# Designing a minibinder against NirD

The target is the nitrite reductase small subunit NirD, from Pseudomonadota.

Target sequence: MDKMTNWTDICDVNDILPNSGRAALYGGEQVAIFRITRNGKDAYFAVGNYDPCSGANVMSRGIVGNIGDKTVVASPVYKQHFCLDTGECLEEGQNLKTWPVRVEGDRVLLTS

Starting binder sequence: HARLLSSPIDQFTFTGKQGNQERDVKIAFNFDPKNPDDLKIEYTPEKLKEMFKDFGVEVPDEEIEKVSKEFEKALEEYKKALEKALQ

Structure prediction before any mutation:
């Protein structure tokens, strides 16, 4: 059973448009939260907003898509792609940090 | 503390083809006045064309040019709003 005292309420589910991301400040870090809508169902992922390849906090502005069976976000500055579920950089480079995400009712929650 | 860093703003959706299926692609312009790194985003026609190729989505060059121009316009309007807020 999850410990609810460790989850932080961030926003409404509709504060994040389908198949796009939005940045939040959480625990002193910028977190890019992505809402992936597939077959009428939403999945949420949280990765670092800091793009280690460009040195800029821009990952929430990246375009989401698929490469093979992986759902990724493309850097809006460089050509790197990052897996939304693991943060793995598909090219050579540093990975993104990830955070657990939960939806309770209409609220998007993060924990560390 | 936790909070959203940006407000929802316009999102451009355009349709490309992936094989025999249409596929929507979305670009969001949620600029945060307190995050100057948003100004480093480069959605040039060349960048967009490459991203769509990587995703296996065909989008007409004319649409790519249009979206890139609209992104630049939105970014410029955002820069002006930021400058006014700092006065």
């Amino acid at each position: 059973m999850d410990k609810m005292t460790n989850w932080t309420d961030i926003c409404d589910v509709n504060d994040i448009l389908p198949n796009s991301g939005r940045a939040a400040l959480y625990g002193g870090e910028q977190v890019a939260i992505f809402r992936i809508t597939r077959n009428g169902k939403d999945a949420y992922f949280a990765v670092g907003n800091y793009d280690p390849c460009s040195g800029a906090n821009v990952m929430s502005r990246g375009i989401v898509g698929n490469i093979g069976d992986k759902t990724v976000v493309a850097s809006p500055v460089y050509k790197q792609h990052f897996c939304l579920d693991t943060g793995e950089c598909l090219e050579e480079g540093q990975n993104l940090k990830t955070w657990p995400v939960r939806v309770e009712g209409d609220r998007v929650l993060l924990t560390s | 503390h936790a909070r959203l860093l940006s407000s929802p703003i316009d999102q451009f959706t355009f349709t490309g083809k992936q094989g025999n299926q249409e596929r929507d692609v979305k670009i969001a312009f949620n600029f945060d006045p307190k995050n100057p790194d948003d100004l480093k985003i480069e959605y040039t026609p060349e960048k967009l064309k490459e991203m769509f190729k990587d995703f296996g989505v065909e989008v007409p060059d004319e649409e790519i040019e249009k979206v890139s121009k609209e992104f630049e316009k939105a970014l410029e309007e955002y820069k002006k709003a930021l400058e006014k807020a700092l006065q």

All structures and outcomes here are computed predictions, and no binding has been measured.

## 1. Mutant K26->S

Does K26->S in the binder improve predicted binding, or is it a liability?

Result: It improves predicted binding. In binder strand 3, lysine only grazes target P18 and I63. Serine rests against target N19 and forms a backbone-to-backbone hydrogen bond with target V64, suggesting that a small side chain lets the main chains draw together. This mutant becomes the parent sequence.

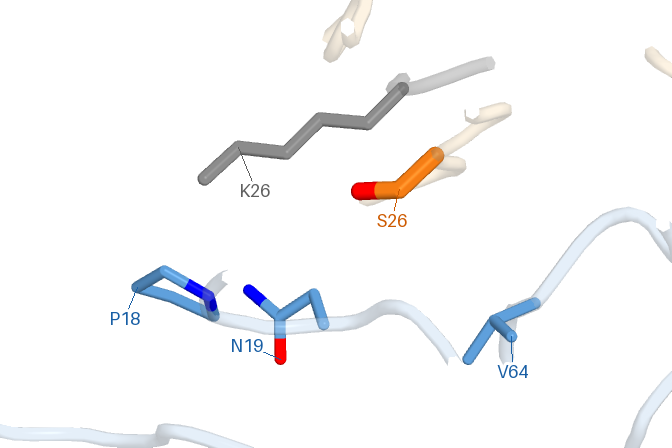
K26->S beside target P18, N19 and V64, with the old side chain gray, the new one orange and target residues blue. Each close-up shows one of several predicted models, with close polar atoms joined by dashes; some don't hold up in repeat predictions, and the text doesn't count them.

## 2. Mutant N30->E

Is N30->E a gain, a loss or neutral for modelled binding?

Result: Neutral. This binder loop residue trades hydrogen bonds with target G21 and S60 for one to the A23 backbone, meets target R22 and stays against R61. The exchange appears to balance out, and the parent sequence keeps N30.

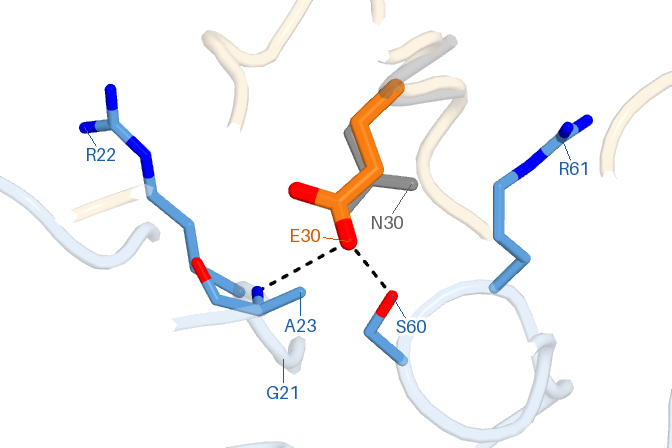
N30->E with target G21, R22, A23, S60 and R61.

## 3. Mutant D24->F

Does D24->F make the predicted association less stable?

Result: No, the predicted association becomes more stable. Aspartate in binder strand 3 only skims target V64, G65 and N66. Phenylalanine lies against these residues, reaches target N19 and R38, and hydrogen-bonds through its backbone to N66. Nearby, binder E22 and S26 gain hydrogen bonds to target N66 and N19, respectively. The ring probably covers this surface and steadies the strand pairing. The substitution joins the parent sequence.

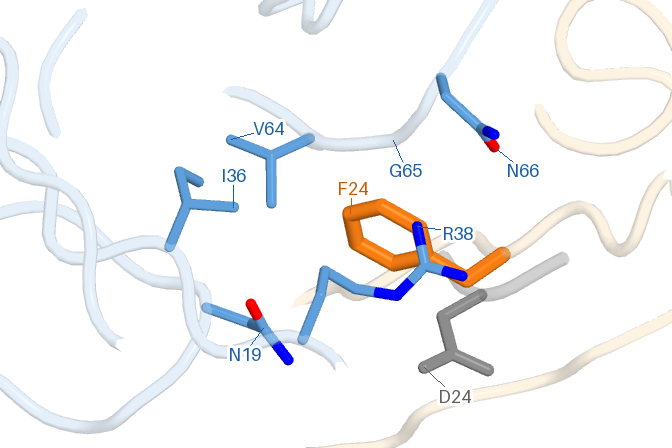
D24->F with target N19, R38, V64, G65 and N66.

## 4. Mutant F24->R

Should F24->R be considered a downgrade from the parent sequence?

Result: Yes, a predicted downgrade. Arginine makes only glancing contact with the patch that the ring covers, and the backbone hydrogen bonds from binder positions 22 and 24 to target N66 disappear. A flexible, charged chain seems a poor replacement for a flat, nonpolar ring. Binder F24 stays.

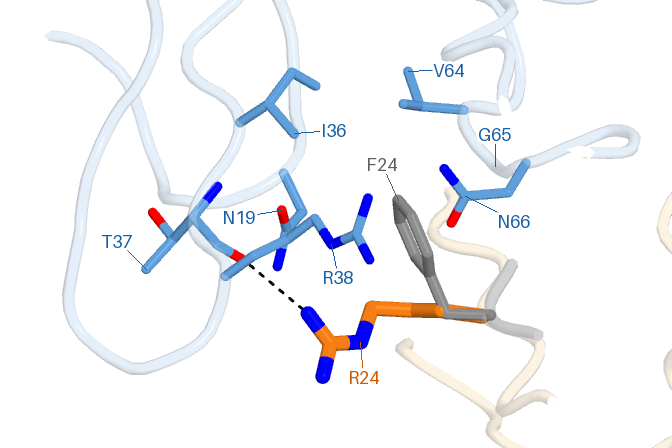
F24->R with target N19, T37, R38, V64, G65 and N66.

## 5. Mutant D38->L

Is D38->L expected to improve binding, or to be a liability?

Result: It is expected to improve binding. Aspartate in binder helix 1 forms a salt bridge with target R61, whereas leucine simply leans against that residue. Binder N30 and I41 also lose contacts with target R61, and binder Y43 with target P76. Leucine may suit the arginine's hydrocarbon stem, but the contacts alone do not explain the gain. L38 enters the parent sequence.

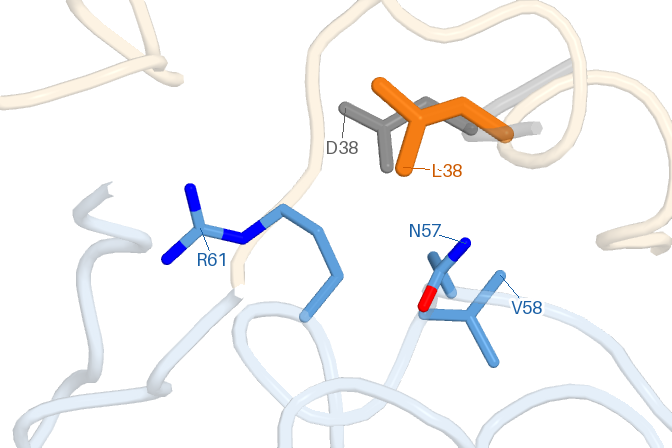
D38->L with target N57, V58 and R61.

## 6. Mutant I9->Y

For predicted binding, does I9->Y count as gain, loss or neutral?

Result: Neutral. In this binder loop, isoleucine touches target L17. Tyrosine also reaches target S20, R22 and R61, and hydrogen-bonds to S20 and the L17 backbone. Binder Q11 meanwhile meets target L17 but loses its bond to the N19 backbone, which may offset the additions. The parent sequence retains I9.

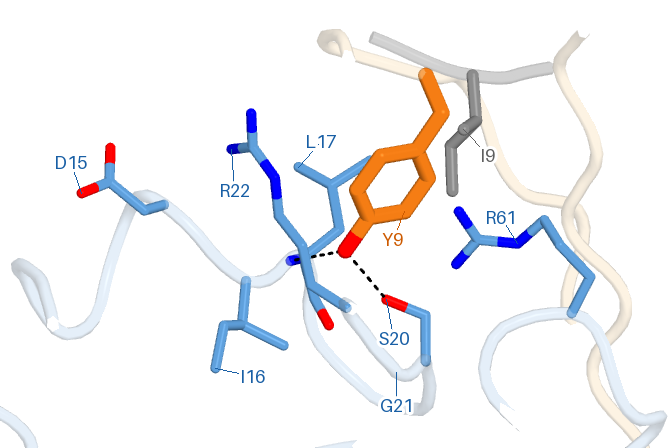
I9->Y with target L17, S20, R22 and R61.

## 7. Mutant Q11->Y

Does Q11->Y destabilize the modelled complex?

Result: Yes, the modelled complex becomes far less stable. Glutamine in binder strand 2 hydrogen-bonds to the backbone of target P18 and N19. Tyrosine gives up those bonds and rests on target L17 instead. The slim amide probably fits this stretch of backbone in a way that a bulky ring cannot. Binder Q11 is kept.

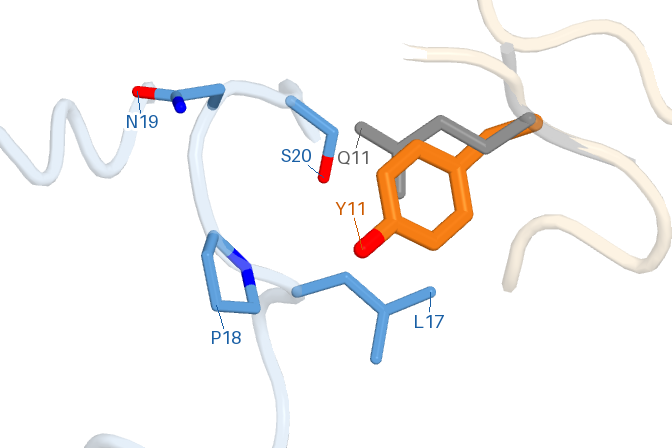
Q11->Y with target L17, P18, N19 and S20.

## 8. Mutant R23->N

Is R23->N a step down from the parent sequence?

Result: No, it is predicted to be essentially a lateral move. Arginine in binder strand 3 only brushes target N66 and G68. Asparagine hydrogen-bonds to target N66, and the backbone of binder E22 gains a bond to target R38. Such bonds may do little more than replace bonds to water. The parent sequence is unchanged.

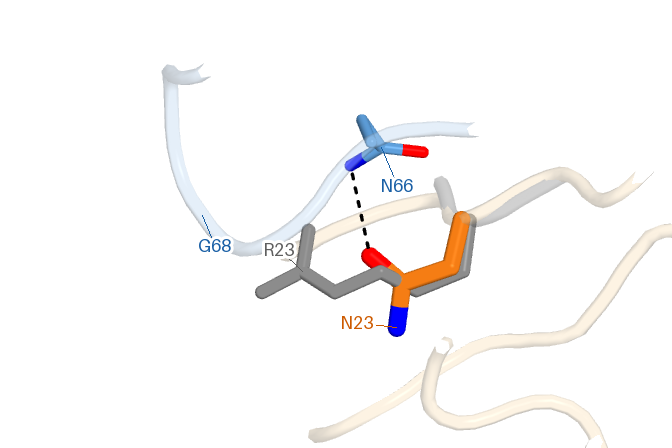
R23->N with target N66 and G68.

## 9. Mutant A28->W

Does A28->W help computed binding, or is it a liability?

Result: It is a liability. Alanine in binder strand 3 sits just within reach of target S20 and R61. Tryptophan presses against target S20, G21, F34 and V64 and hydrogen-bonds to the backbone of G21 and S60. These added contacts do not account for the loss, though a larger side chain may be hard to accommodate here. Binder A28 remains.

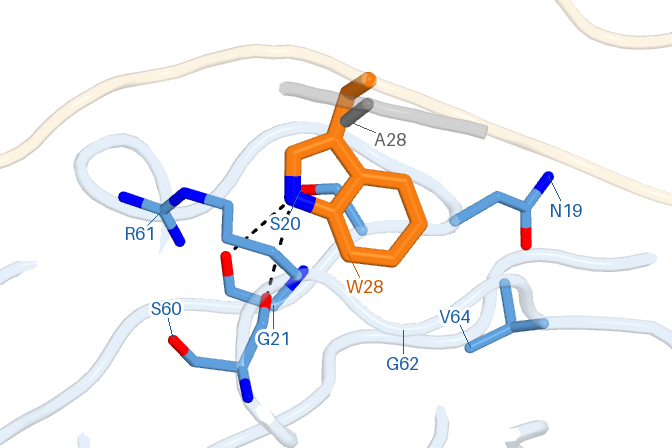
A28->W with target S20, G21, S60, R61 and V64.

## 10. Mutant D10->P

Which label fits the predicted effect of D10->P on binding: gain, loss or neutral?

Result: Neutral. Neither residue makes lasting contact with the target from this position in binder strand 2. Proline often disrupts strands, yet it appears to be tolerated here. The substitution is not carried forward.

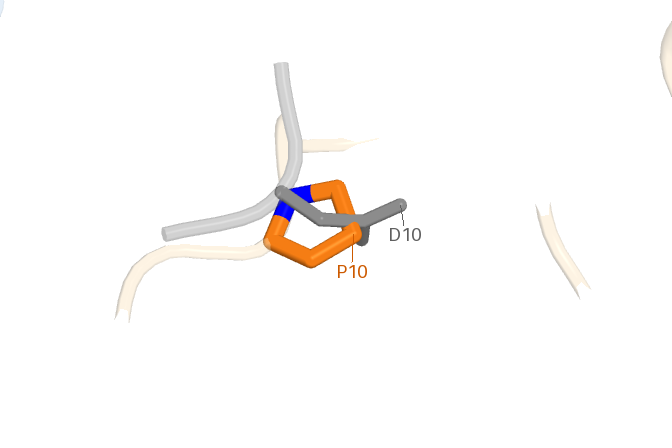
D10->P, with no target residue near enough to be drawn.

## 11. Mutant I9->T

Is I9->T expected to make the association less stable?

Result: No, expected stability is about the same. The smaller, more polar threonine gives up the binder loop's contact with target L17. Since neither tyrosine's added contacts nor threonine's lost one shifts the outcome, this position probably contributes little. The parent sequence keeps I9.

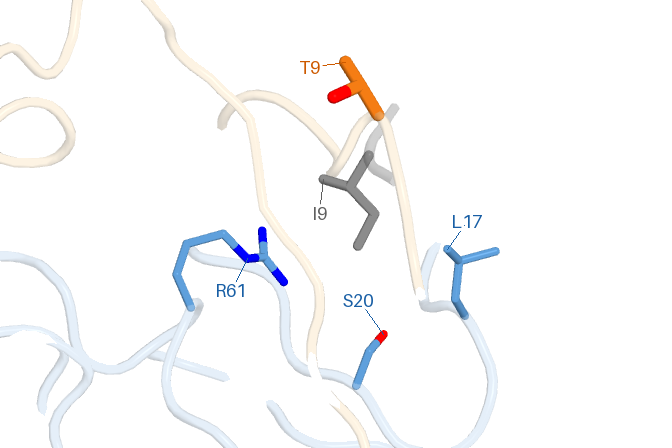
I9->T with target L17, S20 and R61.

## 12. Mutant F24->D

Should F24->D count as a downgrade from the parent sequence?

Result: Yes, a large predicted downgrade. Restoring the starting aspartate leaves only faint contact with target V64, G65 and N66. Binder positions 22 and 24 lose their hydrogen bonds to target N66, and binder Q11 and S26 lose theirs to target N19. New contacts from binder S6, R23 and N30 do not compensate. The ring seems to support a network beyond its own position, and binder F24 is retained.

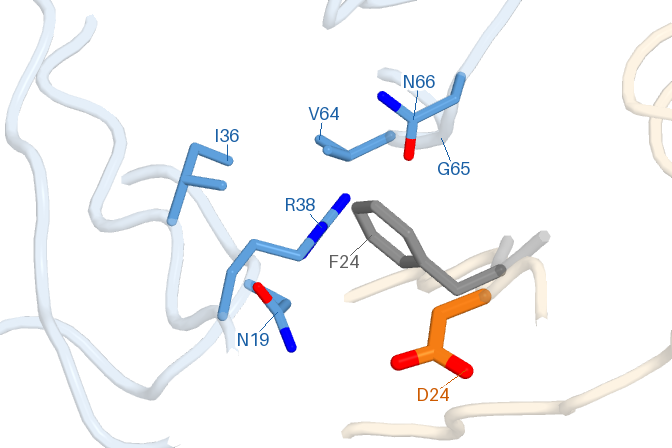
F24->D with target N19, R38, V64, G65 and N66.

## 13. Mutant A28->D

Is A28->D an improvement or a liability for predicted binding?

Result: A liability. Where the binder's alanine makes only light contact, aspartate hydrogen-bonds to target S20 and forms a salt bridge with target R61. Stripping water from the charge may cost more than these bonds return. Taken with the tryptophan mutant, this suggests that the site prefers a small, uncharged residue. The parent sequence keeps A28.

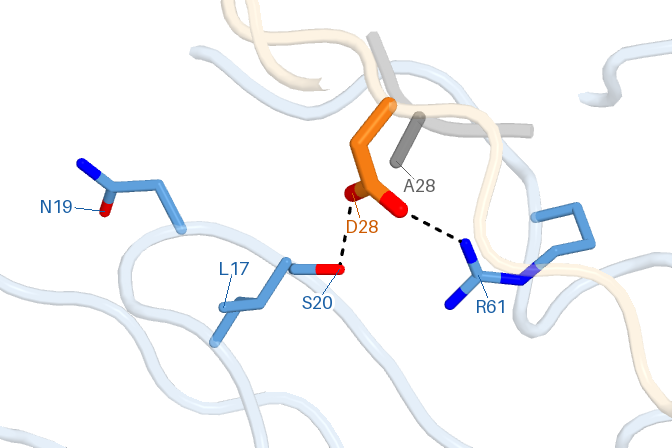
A28->D with target L17, N19, S20 and R61.

## 14. Mutant H1->Q

In terms of modelled binding, is H1->Q a gain, a loss or neutral?

Result: Neutral. At the binder's N-terminus, histidine grazes target L25, and glutamine is similarly loose against target L25, Y26 and G27. Neither seems engaged enough to matter, and the parent sequence stands.

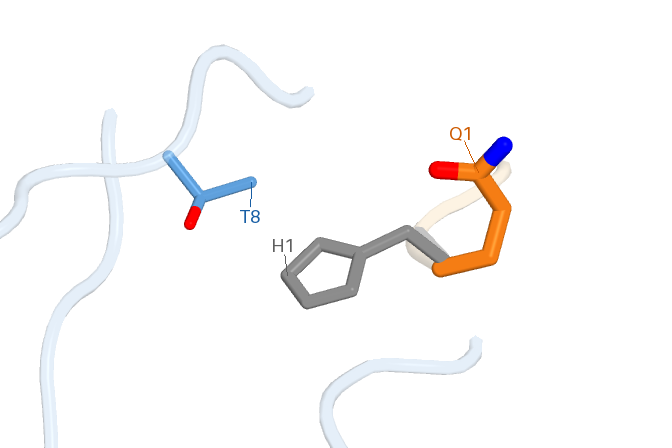
H1->Q with target T8.

## 15. Mutant D54->R

Does D54->R weaken the computed association?

Result: No, computed stability is about the same. Aspartate in binder helix 2 lies against target H81. Arginine keeps that contact, reaches target I67 and forms a salt bridge with target E91. However, binder K47 loses a hydrogen bond to target V77, and binder M51 parts from target K79, so the changes may cancel. Binder D54 stays.

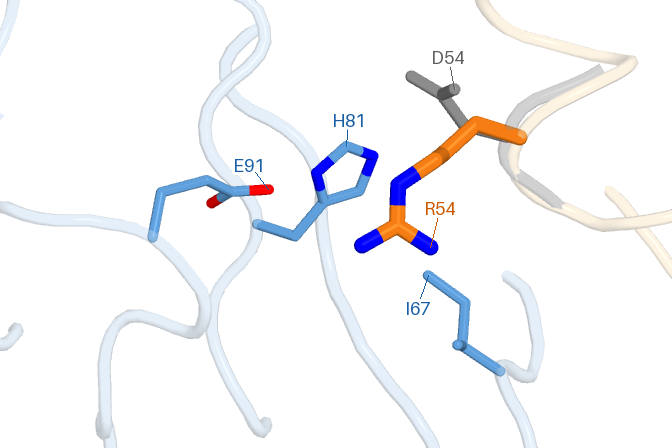
D54->R with target I67, H81 and E91.

## 16. Mutant Y43->K

Would Y43->K be a downgrade from the parent sequence?

Result: Yes, a predicted downgrade. Tyrosine in this binder loop sits against target I63. Lysine exchanges that contact for a hydrogen bond to the backbone of target P76, while binder K47 loses its own bond there and its contact with target K79. The nonpolar isoleucine is probably better covered by a ring than by a charged chain. Binder Y43 is kept.

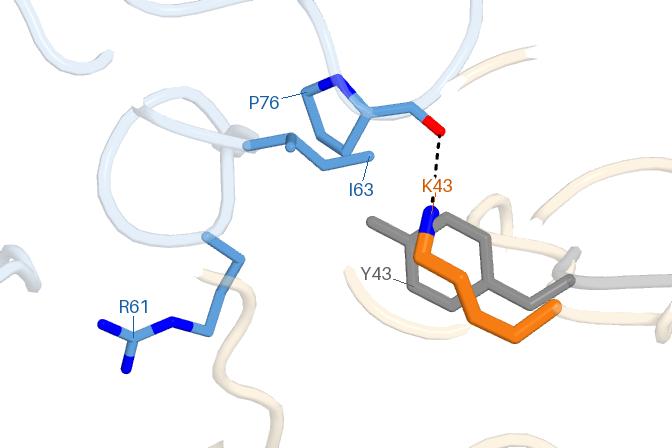
Y43->K with target R61, I63 and P76.

## The final design

The best design in the series carries D24->F/K26->S/D38->L. It ranks far above the starting binder in predicted binding, and its interface is modelled with confidence.

Final binder sequence: HARLLSSPIDQFTFTGKQGNQERFVSIAFNFDPKNPDLLKIEYTPEKLKEMFKDFGVEVPDEEIEKVSKEFEKALEEYKKALEKALQ

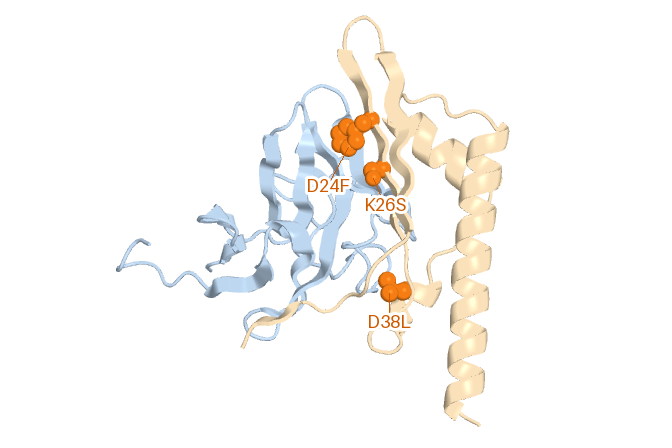
The whole final complex, with the target pale blue, the binder pale orange and the side chains that differ from the start as orange spheres.

## What NirD wants from a binder

The predictions favor a binder strand paired with the backbone of target V64 to N66. Along that strand, they prefer aromatic phenylalanine at binder position 24, small serine at 26 and alanine at 28. Around it, they favor glutamine at binder position 11 for the backbone of target P18 and N19, leucine at 38 against target R61, and tyrosine at 43 against target I63.

The modelled interface also includes backbone pairing of binder R3 and L5 with target L25 and A23, and nonpolar binder I27, M51 and F55 around target I63. These positions are not varied, so their preferences remain untested.

The predictions argue against charged residues at binder position 24, bulk or negative charge at 28, tyrosine at 11 and lysine at 43. The substitutions tried at binder positions 1, 9, 10, 23, 30 and 54 make little difference. Overall, the predictions favor close backbone pairing and well-fitted nonpolar contact over simply adding side-chain hydrogen bonds or salt bridges.